Target, a glyoxalase/bleomycin resistance protein/dioxygenase from Anaeromyxobacter: MLGNRHFTAMLPVTDVARARKFYEEKLGLHATRTLDNGDVLFQGDGGEFALYPREAPPKSDHTAMSWEVPDVRAEVKDLRARGVQFEEYPQLKTKEGVAEVGNETCAWFKDPDGNILCIHHHA

Starting binder, a nanobody (VHH) of 116 residues: QVQLQESGGGLVQAGGSLRLSCAASGNIFSSYLMGWYRQAPGKEREFVAGIYLSDTLYADSVKGRFTISRDNAKNTVYLQMNSLKPEDTAVYYCAALRIATMEYYWGQGTQVTVSS

Modelled complex:
Amino acid sequence: MLGNRHFTAMLPVTDVARARKFYEEKLGLHATRTLDNGDVLFQGDGGEFALYPREAPPKSDHTAMSWEVPDVRAEVKDLRARGVQFEEYPQLKTKEGVAEVGNETCAWFKDPDGNILCIHHHA
Amino acid sequence: QVQLQESGGGLVQAGGSLRLSCAASGNIFSSYLMGWYRQAPGKEREFVAGIYLSDTLYADSVKGRFTISRDNAKNTVYLQMNSLKPEDTAVYYCAALRIATMEYYWGQGTQVTVSS
Repeated sequence: MLGNRHFTAMLPVTDVARARKFYEEKLGLHATRTLDNGDVLFQGDGGEFALYPREAPPKSDHTAMSWEVPDVRAEVKDLRARGVQFEEYPQLKTKEGVAEVGNETCAWFKDPDGNILCIHHHA
Repeated sequence: QVQLQESGGGLVQAGGSLRLSCAASGNIFSSYLMGWYRQAPGKEREFVAGIYLSDTLYADSVKGRFTISRDNAKNTVYLQMNSLKPEDTAVYYCAALRIATMEYYWGQGTQVTVSS
């Protein structure tokens, strides 16, 4: 039964080495394996995903991955210090990259390939 | 899947008014930012107005002339457009945005034409 199996989310990138550098150096993740086909796996308590090479960058405008964090504003500050730039969405009234919407505090940024990433806190 | 149906578009003289309606399937207002966007021929789709819970937001080009509102019992969003100008001519789209995922659901659009 698949419910008893580990699964891996697959995240497309055009340059695996460049993307790995972003996730490790900017986000503080640690790659756990490099597979024979060149995919780079990140496994941890927060989840499991792999970077895989694709010729064209992703074209979707939706969030590819999200982290629940205890304090979004503190995380934004730390990530900015590492060089992450946060998106501004006027329709969400973001201030310095942070939106307060209902019971959610959210902030969005992109990896080097344009995958949209989110950090959030649900009160 | 969220489904949105716009109505209320048409031809109006400059200085006139129209009210657009957007009927939505299901109870999406607590989970979605509802909004109106417009697209003139040869131009990109642009934000017009949005509403989430009690908060509203307007593009600068329509502030003071357009009012977004909703009726939660009817699951319907409205755009009251006053003091219309020829440059307001566009196809108007209703949209529902699921905030955390940034997923948009679009209506089919309704034509608004403002004649001089």

The site combines strand residues of the target (S66, E100, V101, E104, C106, W108, C118 and H120) with its loop residues D61 to T63, Y89 to K93, G102 and N103. Numbering runs sequentially along each chain and follows no antibody scheme. Every structure and binding outcome described here is a computational prediction, not a measurement.

## Variant 1: T101A

The first mutation shortens T101, in the binder's CDR3, to alanine. The starting design has no reliably modelled position on the target, so no contacts can be assigned to the threonine.

The result is a predicted gain, and T101A enters the running best. The backbone of A101 hydrogen-bonds to target T63, including a pairing of main chain with main chain. Threonine could in principle do the same, so the benefit is probably indirect: a smaller, unbranched side chain may let the loop settle against T63.

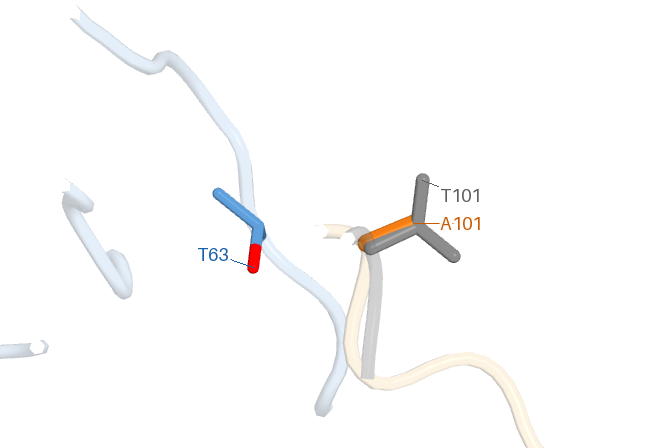
T101A beside target T63, with the old side chain in gray, the new one in orange and the target in blue. Here and below, any dashes link polar atoms that lie close in one sampled model; the text follows the consensus of the predictions, so the two can differ.

## Variant 2: A100V

Next door in CDR3, A100 becomes valine. The alanine uses its backbone to hydrogen-bond to target T63 and W108.

The modelled interaction gets stronger, and the mutation is carried forward. V100 keeps those bonds and adds side-chain contact with target H120, although binder M102 loses touch with target L92. The extra methyl groups probably fill space beside the histidine ring that alanine leaves empty.

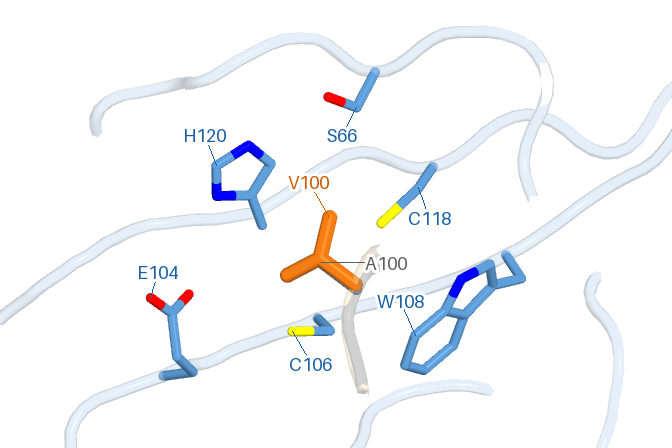
A100V among target S66, E104, C106, W108, C118 and H120.

## Variant 3: S31T

S31T adds a methyl group to a CDR1 serine that has no consistent contact with the target.

The prediction is essentially unchanged, and the running best keeps serine. Threonine also fails to engage the target, which likely explains why this conservative swap matters so little.

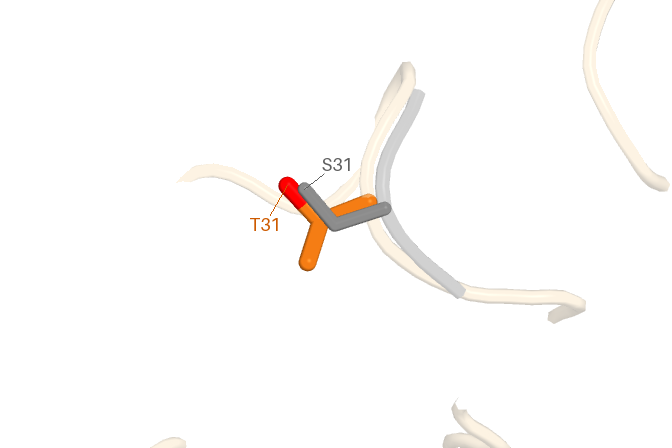
S31T, with no target residue near enough to be drawn.

## Variant 4: M102Y

The binder's M102, in CDR3, lies against target Y89 and W108. This variant puts tyrosine in its place.

There is no clear predicted gain or loss, so methionine stays. Y102 retains both aromatic neighbours, reaches target L92 and hydrogen-bonds to target Q91. The contacts do not explain why these additions bring no benefit. Either a flexible nonpolar chain or a ring appears to suit this spot.

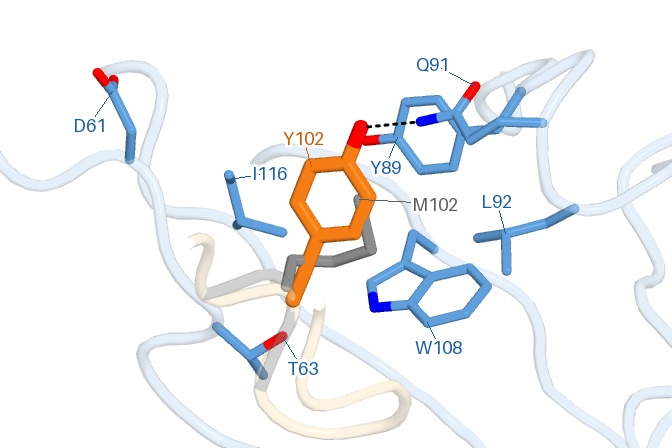
M102Y with target D61, T63, Y89, Q91, L92, W108 and I116.

## Variant 5: I99G

I99G removes the side chain of a CDR3 isoleucine that nestles among target L92, V101 and W108.

A large predicted loss follows, and the variant is discarded. The binder can no longer be placed reliably on the target. Glycine leaves the hydrophobic patch uncovered and makes the loop more flexible, and either effect could undermine the neighbouring backbone bonds to target T63.

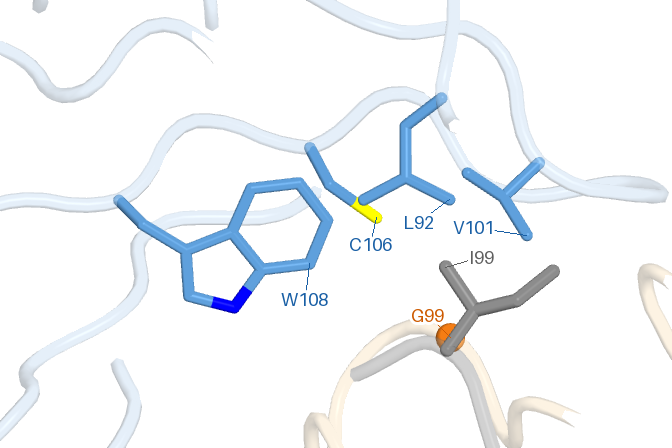
I99G next to target L92, V101, C106 and W108.

## Variant 6: Y104W

Farther along CDR3, the binder's Y104 hydrogen-bonds to target Q91. Here it is exchanged for tryptophan.

The modelled interaction gets weaker, so tyrosine is retained. W104 rests against Q91 but makes no hydrogen bond to it. The polar glutamine seems better served by a well-placed hydroxyl than by a larger ring.

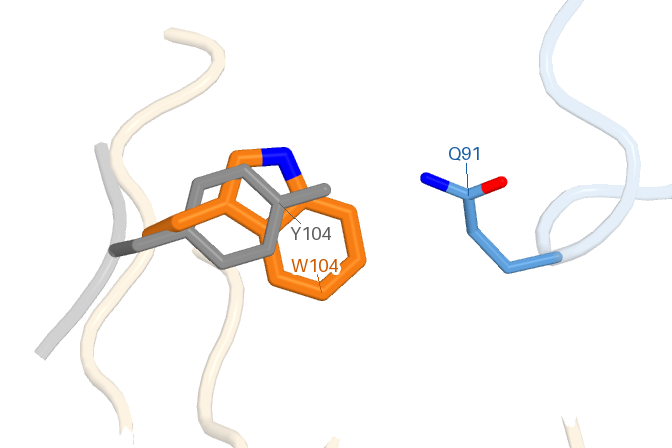
Y104W and target Q91.

## Variant 7: I99V

This variant returns to the binder's I99 and its contacts with target L92, V101 and W108, trimming it by one carbon to valine.

Predicted binding holds level, and the running best keeps isoleucine. V99 touches the same target residues. Taken with the glycine result, this suggests that the position needs a nonpolar side chain to cover the patch, with some latitude in length.

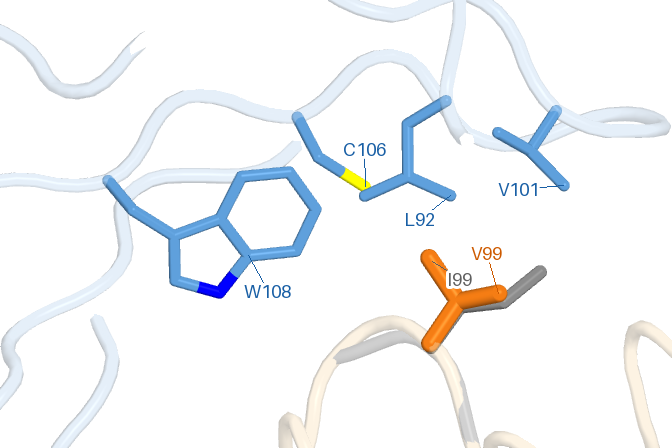
I99V next to target L92, V101, C106 and W108.

## Variant 8: A101P

Proline replaces the binder's A101, whose backbone is hydrogen-bonded to target T63.

The modelled interaction becomes much weaker, and alanine stays. P101 still touches T63, but the hydrogen bonds are gone, as are those from binder V100 to target T63 and W108. Proline has no backbone NH to donate and restricts the shape of the chain, so it probably disrupts the pairing of this whole stretch.

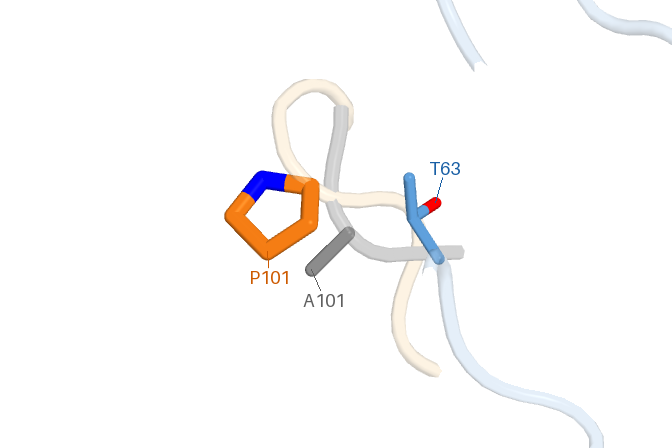
A101P beside target T63.

## Variant 9: L57Y and L97E

Two binder leucines change together. L57, in CDR2, lies against target Q91 and K93, while L97, in CDR3, only grazes target Q91 and L92.

The pair gives a predicted loss, and neither mutation is kept. Y57 stays on K93 but leaves Q91, and E97 gains a hydrogen bond to Q91. The tyrosine may fit less well, or placing a charge near the nonpolar patch may cost more than the new bond returns. The variant cannot separate these effects.

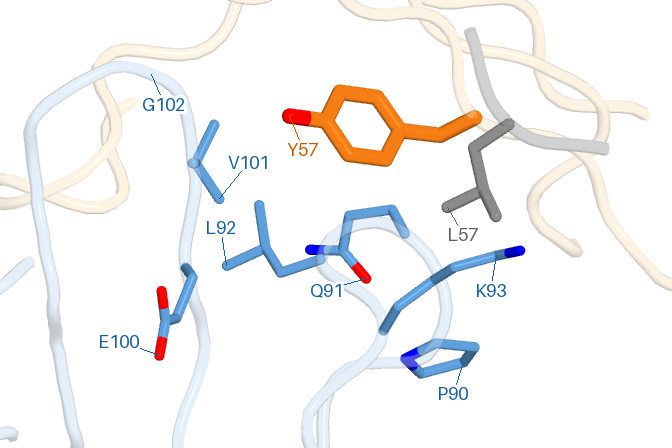
L57Y with target P90, Q91, L92, K93, E100, V101 and G102.

## Variant 10: V100S and Y104K

Both mutations fall in CDR3. Binder V100 contacts target H120 and bonds through its backbone to T63 and W108, and binder Y104 hydrogen-bonds to target Q91.

Together they weaken the modelled interaction, leaving the running best as it is. S100 preserves the backbone bonds but loses H120, and K104 only brushes Q91. Elsewhere, binder M102 regains target L92 and binder Y52 loses target G102. Each mutation removes a contact that earlier variants suggest is useful, so either or both could be responsible.

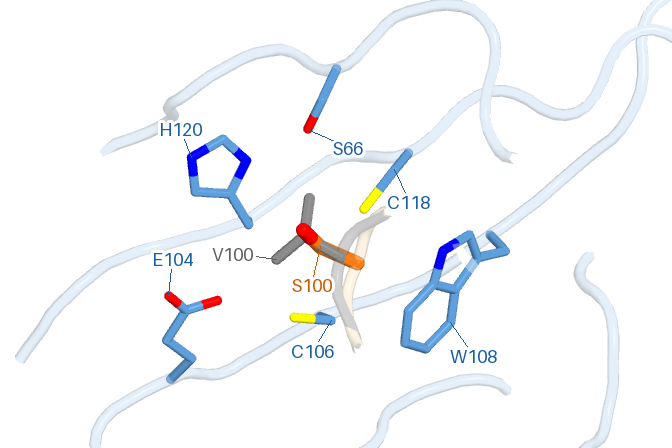
V100S among target S66, E104, C106, W108, C118 and H120.

## Variant 11: L33Y and D55T

L33, in the binder's CDR1, has only glancing contact with target Q91, L92 and V101. D55, in CDR2, is similarly marginal at target G102. They become tyrosine and threonine, respectively.

This brings a large predicted gain, and both mutations join the running best. Y33 sits firmly against Q91, L92 and V101 and hydrogen-bonds to the backbone of Q91. T55 contacts target V101 and hydrogen-bonds to the backbone of G102. Around them, binder L53 meets target G102 and N103, and the backbone of binder Y58 bonds to target K93, while binder L57 gives up Q91.

Each new side chain combines nonpolar surface with a hydroxyl, which plausibly suits a site where hydrophobic residues lie beside exposed backbone. This comparison alone does not divide the credit.

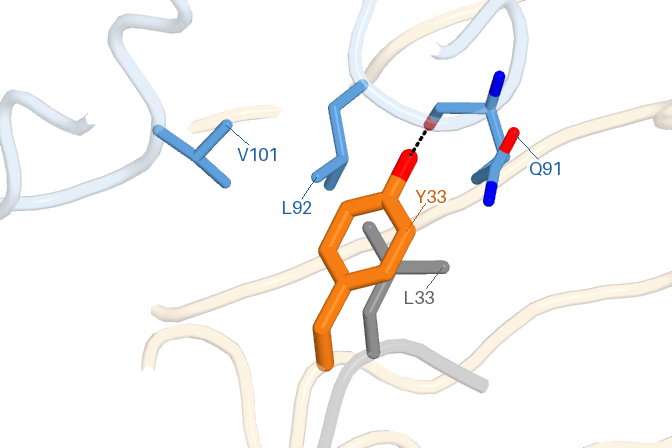
L33Y against target Q91, L92 and V101.

## Variant 12: Y104T

The binder's Y104, still hydrogen-bonded to target Q91, is changed to threonine, which carries its hydroxyl on a much shorter side chain.

The outcome is a predicted loss, and tyrosine remains. T104 has no lasting contact with the target. Binder M102 picks up target L92, and binder L53 slips off N103. Reach appears to matter as well as chemistry: threonine, tryptophan and lysine all fail to reproduce the tyrosine's bond to Q91.

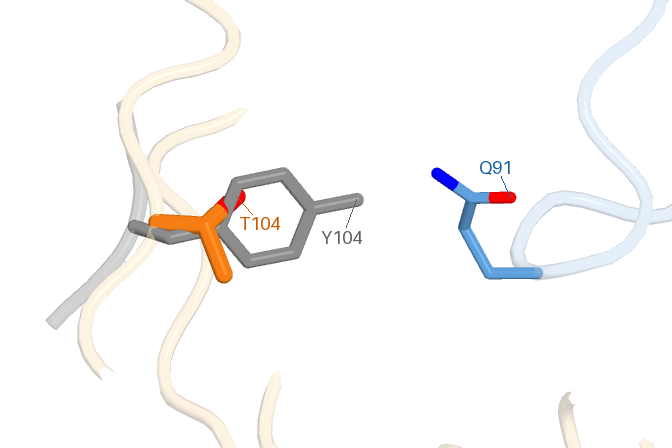
Y104T and target Q91.

## Variant 13: S31T

S31T is now tested in the binder carrying Y33 and T55, where the CDR1 serine still has no stable partner on the target.

Again the modelled interaction is about as strong as before, and serine is kept. T31 makes no consistent contact either, so the position seems to remain outside the interface despite the nearby Y33.

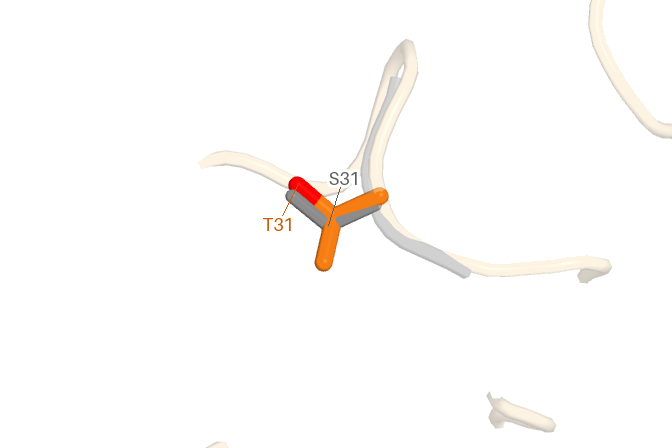
S31T, with no target residue within drawing distance.

## Variant 14: Y52F and L57K

In CDR2, Y52 loses its hydroxyl and L57 becomes a positively charged lysine. Beforehand, Y52 lies against target V101 and G102, and L57 against target L92 and K93.

The predicted loss is large, and both mutations are dropped. The binder shifts on the target, leaving F52 without a regular contact and K57 just skimming G102. Binder Y33 moves to G102, losing its contacts with Q91 and L92 and its hydrogen bond. New contacts, from binder R45 to target K93 and binder L97 to target V101, do not compensate. Repulsion between K57 and target K93 is a plausible cause, but the missing hydroxyl may also matter.

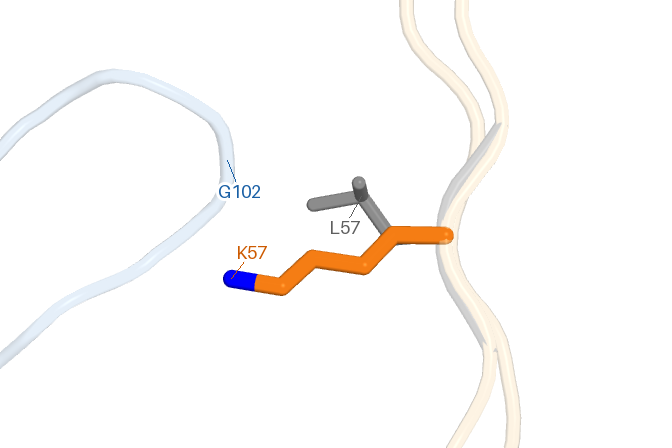
L57K near target G102, with the old binder laid onto the new pose.

## Variant 15: L57I

This time the binder's L57 changes alone, to its isomer isoleucine, at the point where it meets target L92 and K93.

Predicted binding is little different, so leucine stays. I57 keeps both contacts, but target K93 loses its hydrogen bond to the backbone of binder Y58 and its salt bridge to binder D60. This suggests that those polar links are not essential as long as the nonpolar contact holds.

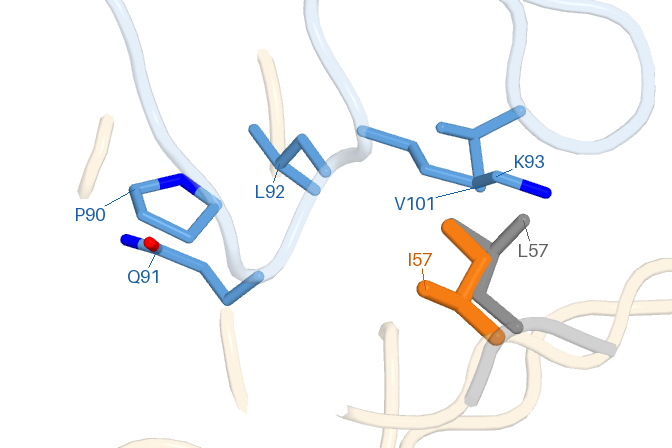
L57I with target P90, Q91, L92, K93 and V101.

## Variant 16: T55D

T55D restores the original CDR2 aspartate while keeping Y33. The threonine contacts target V101 and hydrogen-bonds to the backbone of G102.

The modelled interaction gets far weaker, and threonine is retained. D55 still bonds to G102 but loses V101. Other contacts go too: binder Y33 against target Q91, L53 against N103, and the Y58 backbone bond to K93.

This reversal isolates T55 as important in the running best, though the separate worth of Y33 remains untested. Since the bond to G102 survives, threonine's advantage probably lies in its methyl group or its lack of charge near target E100.

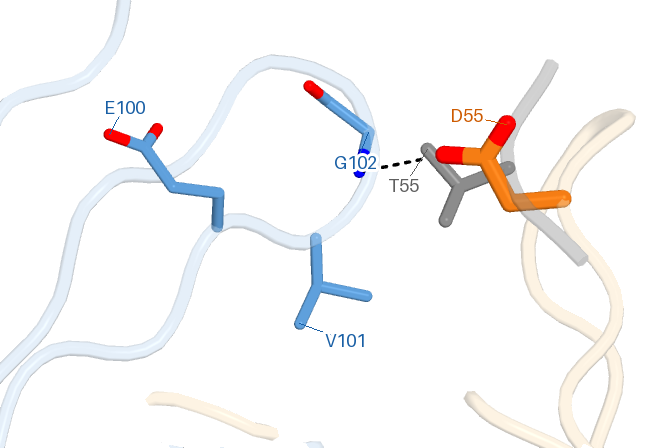
T55D beside target E100, V101 and G102.

## What the target favors

The best design overall is variant 11, which carries L33Y, D55T, A100V and T101A. It has a confidently modelled interface and shows a large predicted gain over the start.

Final sequence: QVQLQESGGGLVQAGGSLRLSCAASGNIFSSYYMGWYRQAPGKEREFVAGIYLSTTLYADSVKGRFTISRDNAKNTVYLQMNSLKPEDTAVYYCAALRIVAMEYYWGQGTQVTVSS

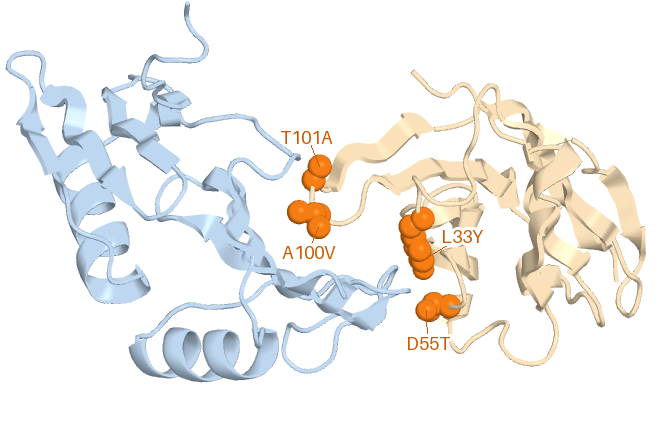
The final complex, with the target in pale blue, the binder in pale orange and the side chains that differ from the start as orange spheres.

The predictions favor a CDR3 that pairs its backbone with target T63 and covers the hydrophobic surface around W108. Binder position 99 needs a branched nonpolar residue, either isoleucine or valine. Position 100 does better with valine than alanine, reaching target H120 and, in the final model, C118. Position 101 suits alanine, with its small side chain and free backbone NH. Position 102 accepts methionine or tyrosine against target Y89 and W108.

Along the target's Q91 to K93 loop and V101 to N103 stretch, the favored design combines nonpolar contact with well-placed hydroxyls. Binder T55 at target V101 and G102 and binder Y104 at target Q91 have the most direct support. Y33 spans both segments, Y52 and L53 lie along the second, and framework residues Y37 and F47 flank target Q91, though none of these is tested alone. Leucine or isoleucine serves at binder position 57, and position 31 is indifferent to serine or threonine.

The predictions argue most strongly against glycine at binder position 99, proline at 101 and aspartate at 55, and also against replacements at 104 that lose the bond to target Q91. The pairs Y52F with L57K, L57Y with L97E, and V100S with Y104K are disfavored as combinations, with the blame unresolved within each.